# Computed effects of substitutions in a helical minibinder against a Bacillaceae transposase family protein

## Starting design

The target was a transposase family protein from Bacillaceae; the sequence used may be a single domain of it.

Target sequence: MSYSKVLSEFNIIEGVHENEHRIIIQVAKKNHPSHCPYCLLMANLYKYGTRKQMIVDIPIRSKQVILEINRKRYKCKECFTSFWEPLESVDQRRLMTTRLVKFIERETMKNKFIDVARAIGVNEKTVRNVHKDYVKDKETH

The binder was a 69-residue minibinder.

Starting binder sequence: NEEREEIRYELENLIAELEILIMIVKAKLIQRRRQGIDGDGDEETRRLKRILRYLQAALRIVRRALAAV

Folding the sequences together gives this model.
């Protein structure tokens, strides 16, 4: 298993905000893309915008952990296509770290969906969908 | 087999928690630097740096334990 890409993938950029219910850590991806993913040419890219994206991670001390990612968009000077930087430790459809997805998969085998959802701070439907996808995948492989 | 997989799972969770704690301590150090309160004489900054070193060492040890599974 690729057990740790969050700490190696991201730099802390501004700090952390903590309240009674959640911890928000402000991060940005450490490394820039070396190639355009469309034309595959070497690093002739320029920065073409940013956005903040909220990604849920493993909870700690009964608080939800959120990575606030300052995600960068790039434009290729060769083919003029733009793209958002890939995030290797993030499940972008679910807006969760891949390790949180794995955590849900394991916890839902032995705990009620509602209890898992409350523990990580997401709705029960999301937990149920992760579980359903995991069970279906194990059946085919 | 099943016992081995349970040990692996627990070690993976411990690694994730250590990584989050490391990120939190790093973030606190960055906040103190940006606020100008991280001088050499600042006791809390020294304490956070010491905690960070221990957390990083603990992470290395747990990763070796996981590799042995």
């Amino acid at each position: 298993m690729s057990y740790s890409k969050v700490l190696s993938e991201f730099n802390i950029i501004e700090g952390v905000h903590e309240n009674e219910h959640r911890i928000i850590i402000q991060v940005a991806k450490k490394n820039h893309p070396s190639h355009c993913p469309y034309c595959l040419l070497m690093a002739n890219l320029y920065k073409y915008g940013t956005r903040k994206q909220m990604i849920v991670d493993i909870p700690i001390r009964s608080k939800q952990v959120i990575l606030e990612i300052n995600r960068k968009r790039y434009k290729c000077k060769e083919c003029f296509t733009s793209f958002w930087e890939p995030l290797e430790s993030v499940d972008q459809r679910r807006l969760m770290t891949t390790r949180l997805v794995k955590f849900i998969e394991r916890e839902t085998m032995k705990n009620k969906f509602i209890d898992v959802a409350r523990a990580i701070g997401v709705n029960e439907k999301t937990v149920r969908n992760v579980h359903k996808d995991y069970v279906k995948d194990k059946e085919t492989h | 087999n099943e016992e081995r997989e349970e040990i692996r799972y627990e070690l993976e969770n411990l690694i994730a928690e250590l990584e989050i704690l490391i990120m939190i301590v790093k973030a606190k150090l960055i906040q103190r630097r940006r606020q100008g309160i991280d001088g050499d004489g600042d006791e809390e900054t020294r304490r956070l740096k010491r905690i960070l070193r221990y957390l990083q060492a603990a992470l290395r040890i747990v990763r070796r334990a996981l590799a042995a599974v």

What is called a binding effect here is a computed prediction, as are the structures; nothing was measured.

Nearly all of the modelled interface came from the binder's first helix. Near its start, Y9 packed on target R106 and hydrogen-bonded to E107, while N13 lay against F103 and A16 against R99. In the middle, E19 formed a salt bridge with R99 and touched S4 and L7. I20, I22, M23 and I24 filled a greasy surface made by target residues V6, L7, I12, I23, I25, I58, I60 and V65. Toward the helix end, A27, I30, Q31 and R34 met the stretch from I12 to V16. The second helix contributed only R63, hydrogen-bonded to S4.

Each mutant below was compared with the reference, meaning the best-ranked design up to that point.

## 1. N13V, L21E, Q31L

Three substitutions were made in the first helix of the starting design. N13 had packed on target F103 and L21 on I60. Q31 had packed on G15 and V16, with a hydrogen bond to the backbone of V16.

In terms of binding the target, the triple mutant was predicted to be superior to the reference, and it became the new reference. V13 still packed on F103, and L31 kept only G15. E21 stayed on I60 and gained a salt bridge with R61. That pairing of opposite charges may have helped, but the three changes came together and their shares cannot be separated.

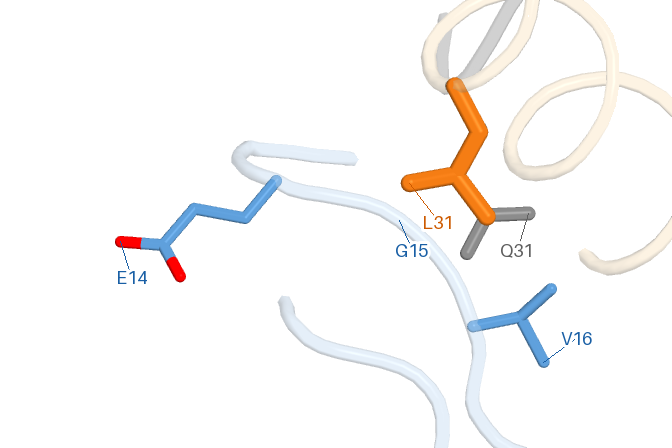
Close-up of Q31L with target residues E14, G15 and V16; the old side chain is gray, the new one orange and the target blue. Throughout, dashed lines are the polar contacts of just the one model drawn; a bond that most other predictions lack is treated as absent in the text.

## 2. V13A, I24R, I30F

In the reference, V13 packed on target F103, I24 on I23 and I25, and I30 on I12.

With these substitutions introduced, the complex with the target was predicted to be far weaker, and the reference was kept. A13 had no steady target contact. R24 paired with E18 but sat close to R61, which carries the same charge. F30 spread over I12, I13 and E14. Putting a charged side chain among isoleucines was probably unfavorable, though the mutant does not show which change did the most harm.

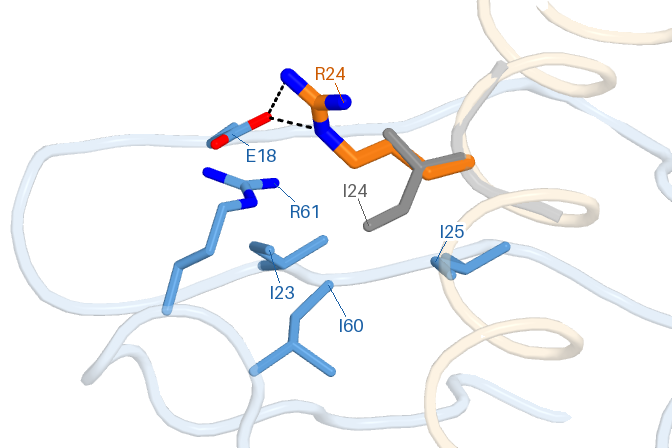
Close-up of I24R with target residues E18, I23, I25, I60 and R61.

## 3. E12D, E17Y, M23F

E12 packed on target Y3 and E17 on I60. M23 was buried among V6, L7, I12 and I25.

Per the model, this combination probably impaired recognition of the target, so the reference stood. D12 still met Y3, Y17 reached I58 as well as I60, and F23 added F10 to the old contacts of M23. Elsewhere, E19 lost its hydrogen bond to the backbone of L7, and L31 came away from G15. The larger aromatic side chains may have disturbed their surroundings, but the contacts do not settle which substitution was responsible.

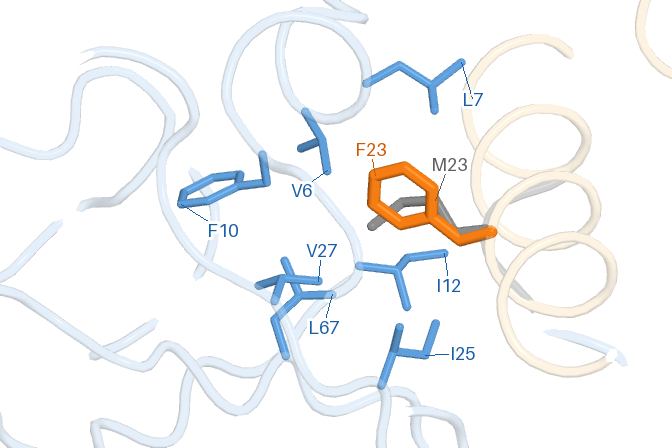
Close-up of M23F with target residues V6, L7, F10, I12, I25, V27 and L67.

## 4. E6K

E6, near the start of the first helix, formed salt bridges with target R106 and K110.

The predicted change in binding for E6K was essentially none, and the reference was unchanged. K6 made no steady contact with the target, as expected when a positive side chain faces two others. The lost salt bridges apparently contributed little to the predicted binding.

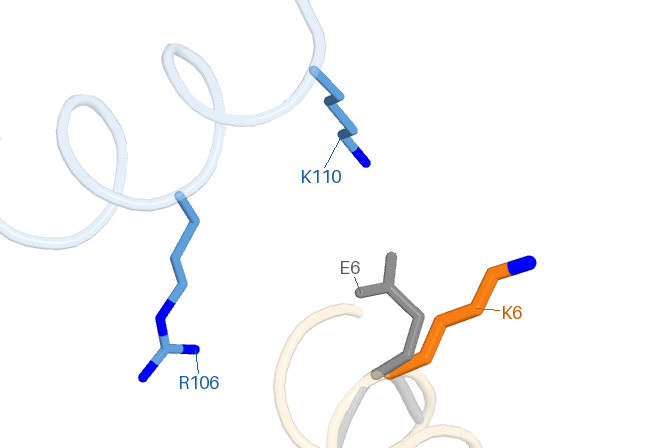
Close-up of E6K with target residues R106 and K110.

## 5. E19V

E19 sat mid-helix, where it packed on target L7, hydrogen-bonded to that residue's backbone and formed a salt bridge with R99.

The model suggested that E19V left affinity for the target much lower than before, and E19 was retained. V19 packed on S4 and L7 but could replace neither the hydrogen bond nor the salt bridge. Y9 also lost F103, and I22 lost L7. The likely reason is that an uncharged side chain left R99 without its partner.

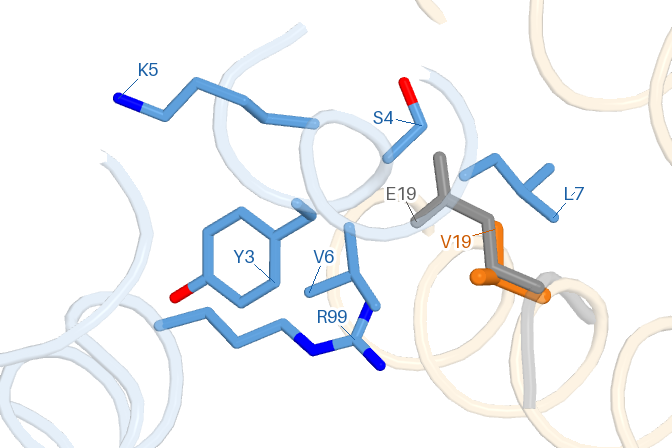
Close-up of E19V with target residues Y3, S4, K5, V6, L7 and R99.

## 6. A16G, I20V, M23F

A16 packed on target Y3 and R99, and I20 on I58, I60 and V65. M23 occupied the pocket of V6, L7, I12 and I25.

In terms of binding the target, this mutant was predicted to be far inferior to the reference, which was carried forward. G16 made only slight contact with S4 and R99, V20 lost I58, and F23 again reached F10. I24 also lost I25. The smaller side chains at 16 and 20 offered less surface for packing, a plausible part of the loss, but the effects of the three changes cannot be divided.

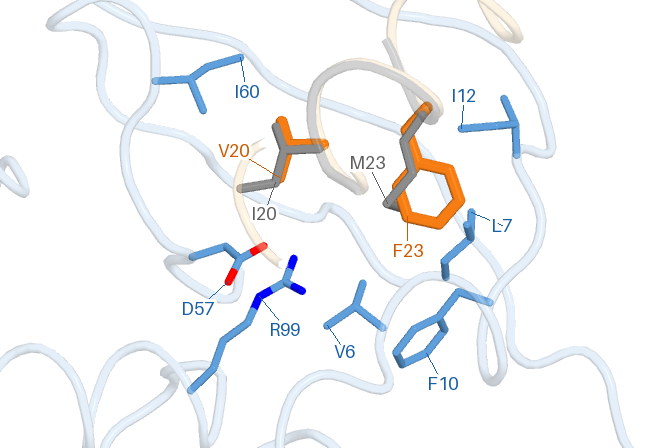
Close-up of M23F and I20V with target residues V6, L7, F10, I12, D57, I60 and R99.

## 7. E6I, I24L, L31M

E6 paired with target R106 and K110, I24 packed on I23 and I25, and L31 lay on G15.

With the three substitutions in place, the complex with the target was predicted to be no different, and the reference remained. I6 had no steady contact. L24 packed on V16 and I23, while M31 covered G15 and V16. Binder K28 now sat near R61, a like charge. Positions 24 and 31 both kept greasy side chains of similar size, which may be why the combination was tolerated.

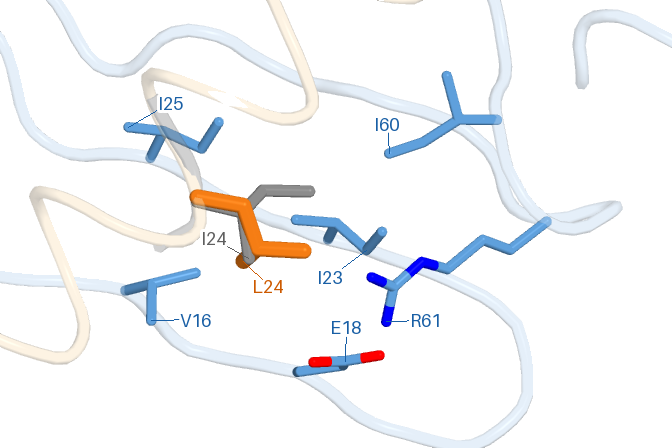
Close-up of I24L with target residues V16, E18, I23, I25, I60 and R61.

## 8. V13Q

V13 packed on F103, a residue in a target helix.

Per the model, V13Q probably left recognition of the target intact, at about the level of the reference, which was not replaced. Q13 made only light contact with I58 and F103, and M23 lost L7. Glutamine is polar but long enough to stay near the aromatic ring, so this edge of the interface probably did not depend on a greasy side chain.

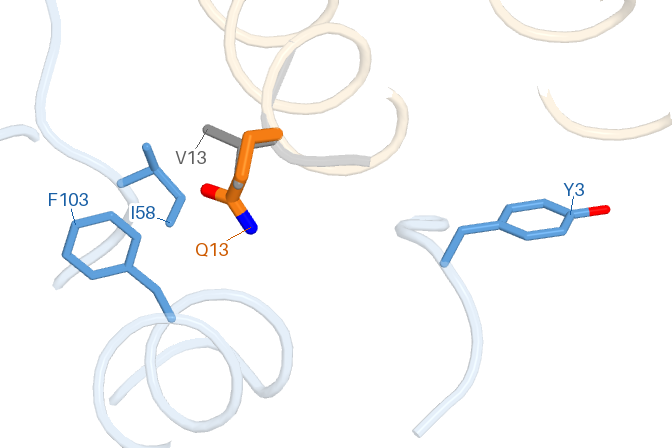
Close-up of V13Q with target residues Y3, I58 and F103.

## 9. L31S

L31, toward the end of the first helix, packed on target G15.

The predicted binding change for L31S was close to none, and L31 was kept. S31 only grazed E14, and Y9 lost its contact with F103. A small polar side chain did about as well as leucine, suggesting that the packing on G15 was worth little.

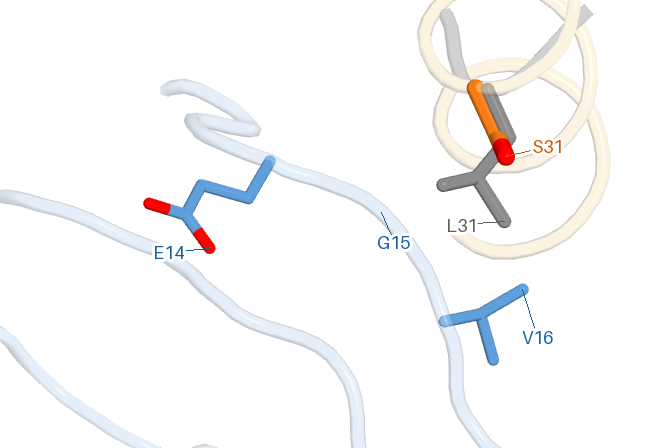
Close-up of L31S with target residues E14, G15 and V16.

## 10. E21V

E21 packed on target I60 and formed a salt bridge with R61.

The model suggested that E21V left affinity for the target lower than before, so E21 stayed in the reference. V21 made no steady contact with the target. Valine is uncharged and cannot pair with R61, which probably explains the loss.

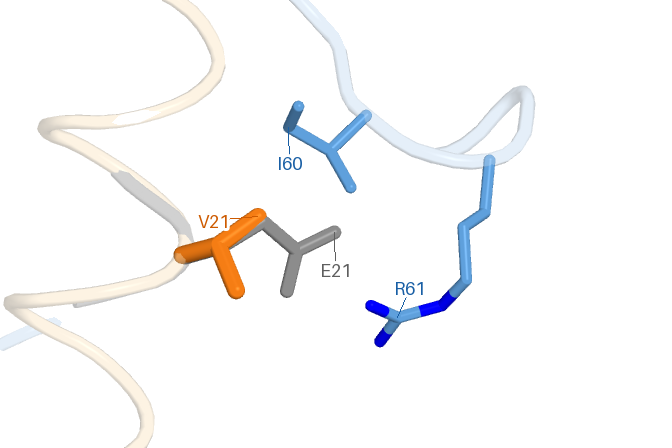
Close-up of E21V with target residues I60 and R61.

## 11. M23F

Here M23F was made alone. M23 packed on target V6, L7, I12 and I25.

In terms of binding the target, M23F was predicted to make the binder inferior to the reference, and methionine was retained. F23 kept L7, I12 and I25 but lost V6. I22 also lost L7, and L31 lost G15. A rigid aromatic ring probably suited this pocket less well than the flexible methionine.

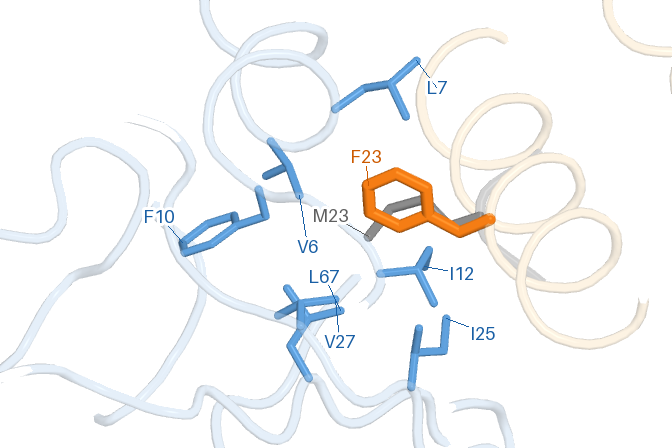
Close-up of M23F with target residues V6, L7, F10, I12, I25, V27 and L67.

## 12. E6D

E6 formed salt bridges with target R106 and K110.

When E6D was introduced, the complex with the target was predicted to be no different, and the reference was kept. D6 held its salt bridge with R106 but not the one with K110. Aspartate has the same charge on a shorter side chain, which may explain the lost partner.

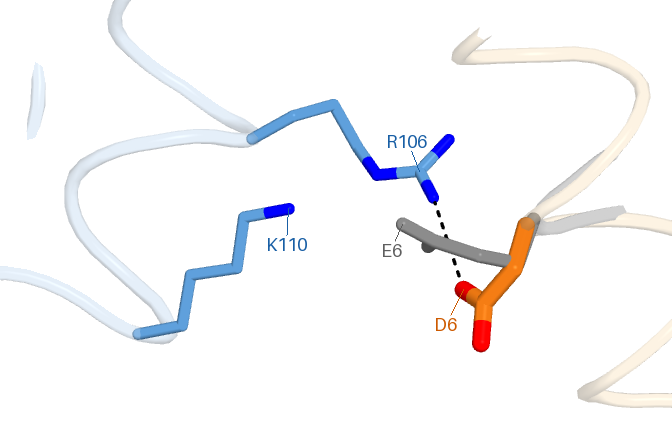
Close-up of E6D with target residues R106 and K110.

## 13. A27G

A27 faced the target loop and strand around G15 and V16 and packed on both.

Per the model, A27G probably enhanced recognition of the target, and the mutant became the new reference. G27 touched I12, G15 and V16 only lightly. K26 gained packing on I12 and I30 on E14, whereas Y9 lost F103 and R34 lost its hydrogen bond to the backbone of I13. These mixed contacts do not explain the gain; glycine's smaller size may have eased the fit.

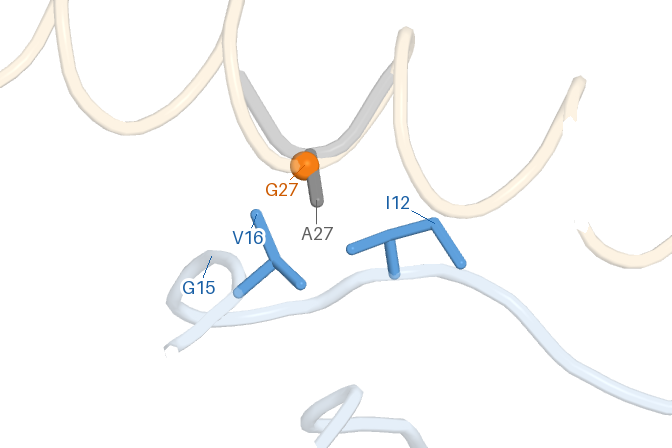
Close-up of A27G with target residues I12, G15 and V16.

## 14. K28Y

In the new reference, K28 made only slight contact with target V16 and E18.

The predicted binding change for K28Y was about none, and the reference was retained. Y28 packed on V16 and hydrogen-bonded to E18. These richer contacts brought no predicted gain, and the model gives no clear reason.

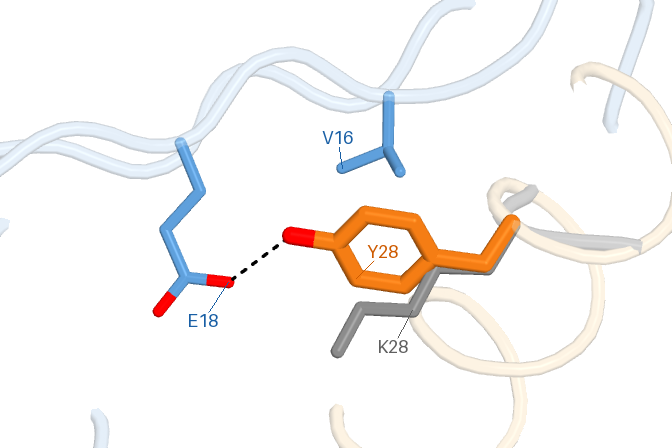
Close-up of K28Y with target residues V16 and E18.

## 15. K28Y, I30V, R34K

K28 lightly touched target V16 and E18, I30 packed on I12 and E14, and R34 grazed I13 and E14.

The model suggested that this combination left affinity for the target about where it was, and none of it was carried forward. Y28 repeated its contacts with V16 and E18. V30 packed on I12, E14 and G15, and K34 formed a salt bridge with E14. Valine preserved the greasy character of position 30 and lysine the charge of position 34, consistent with the small effect.

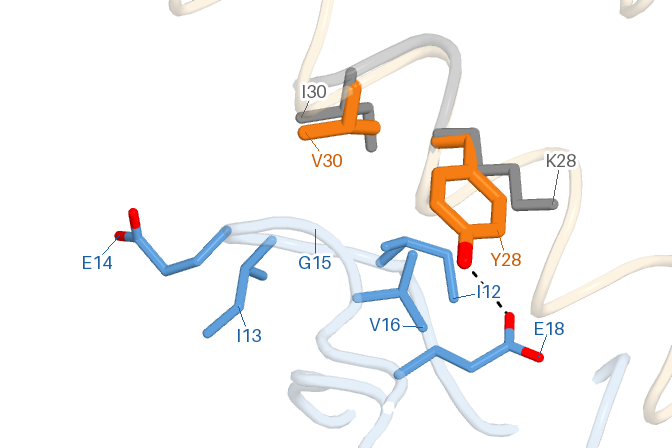
Close-up of I30V and K28Y with target residues I12, I13, E14, G15, V16 and E18.

## 16. E19D, I20V, E21K

E19 engaged target L7 and R99, I20 packed on I58, I60 and V65, and E21 packed on I60 while pairing with R61.

In terms of binding the target, this mutant was predicted to be inferior to the reference, which stood. D19 kept the salt bridge with R99 and the hydrogen bond to the backbone of L7. V20 lost I58, and K21 held I60 without the salt bridge. Replacing a negative charge with a positive one near R61 was probably unfavorable, but the three effects cannot be separated.

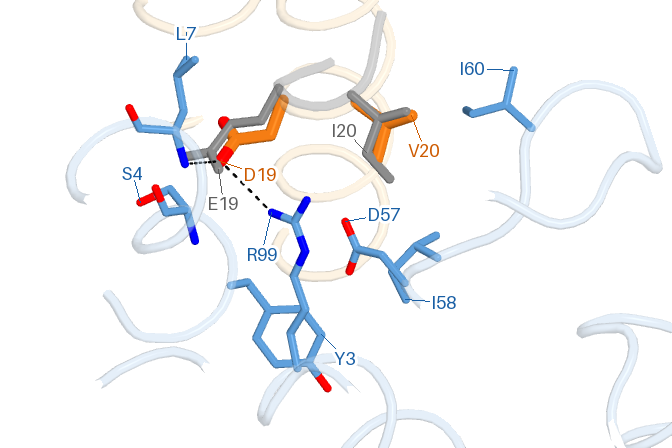
Close-up of E19D and I20V with target residues Y3, S4, L7, D57, I58, I60 and R99.

## 17. A16K, I20M, I24V

A16 packed on target R99, I20 on I58, I60 and V65, and I24 on I23 and I25.

With these substitutions introduced, the complex with the target was predicted to be far weaker, and the reference was unchanged. K16 packed on Y3 and I58 instead of R99, M20 on D57, I60 and V65, and V24 on I25 alone. E19 lost its hydrogen bond to the backbone of L7. A long, charged lysine in place of small alanine probably fitted poorly, though no single change can be blamed.

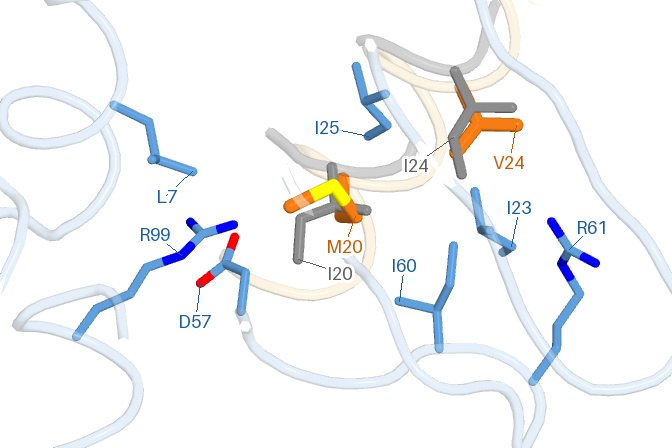
Close-up of I20M and I24V with target residues L7, I23, I25, D57, I60, R61 and R99.

## 18. E6Q, K26I, R34K

E6 paired with target R106 and K110, K26 packed on I12, and R34 lightly touched I13 and E14.

Per the model, the combination probably left recognition of the target intact, with no advantage over the reference. Q6 hydrogen-bonded to R106, I26 still packed on I12, and K34 formed a salt bridge with E14. All three positions lay where contacts were few or replaceable, which may explain the tolerance.

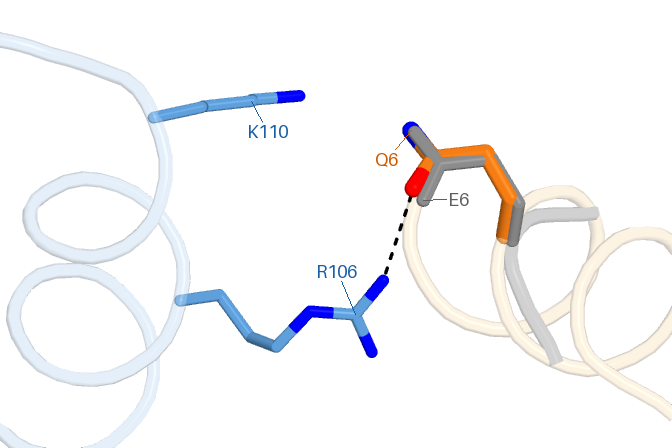
Close-up of E6Q with target residues R106 and K110.

## Final design

The best design overall was the A27G mutant, which carried N13V, L21E, Q31L and A27G. Its binding was predicted to be far better than that of the starting design, and its modelled interface was confident.

Final binder sequence: NEEREEIRYELEVLIAELEIEIMIVKGKLILRRRQGIDGDGDEETRRLKRILRYLQAALRIVRRALAAV

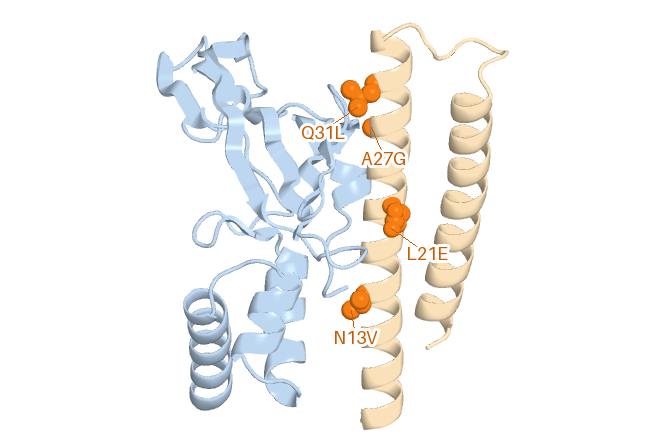
The whole final complex, with the target pale blue, the binder pale orange and the side chains that differ from the start shown as orange spheres.

## What this target wants from a binder

The predictions favored a helix with a greasy center flanked by negative charges. Position 19 needs an acid facing target R99: valine alone was predicted to be far worse, while aspartate was tested only in a weaker combination. Position 21 favors glutamate opposite R61, since valine alone lowered predicted binding.

Position 23 favors methionine over phenylalanine in the pocket of V6, L7, I12 and I25. Isoleucine at 20 and 24 suits the surface around I23, I25, I60 and V65. Leucine at 24 was tolerated in a combination, whereas arginine and valine there appeared only in much weaker ones. Every mutant altered at 20 was predicted to be worse, but always alongside other changes. The same doubt applies to position 16, where alanine outlasted glycine and lysine.

Glycine was favored over alanine at 27, for reasons the contacts do not show. Positions 6, 28 and 31 appear forgiving, as does 13 toward glutamine, so extra contacts there promise little. The predictions advise against removing the acids opposite R99 and R61, or forcing an aromatic ring into the methionine pocket; a charge among the central isoleucines also looks risky.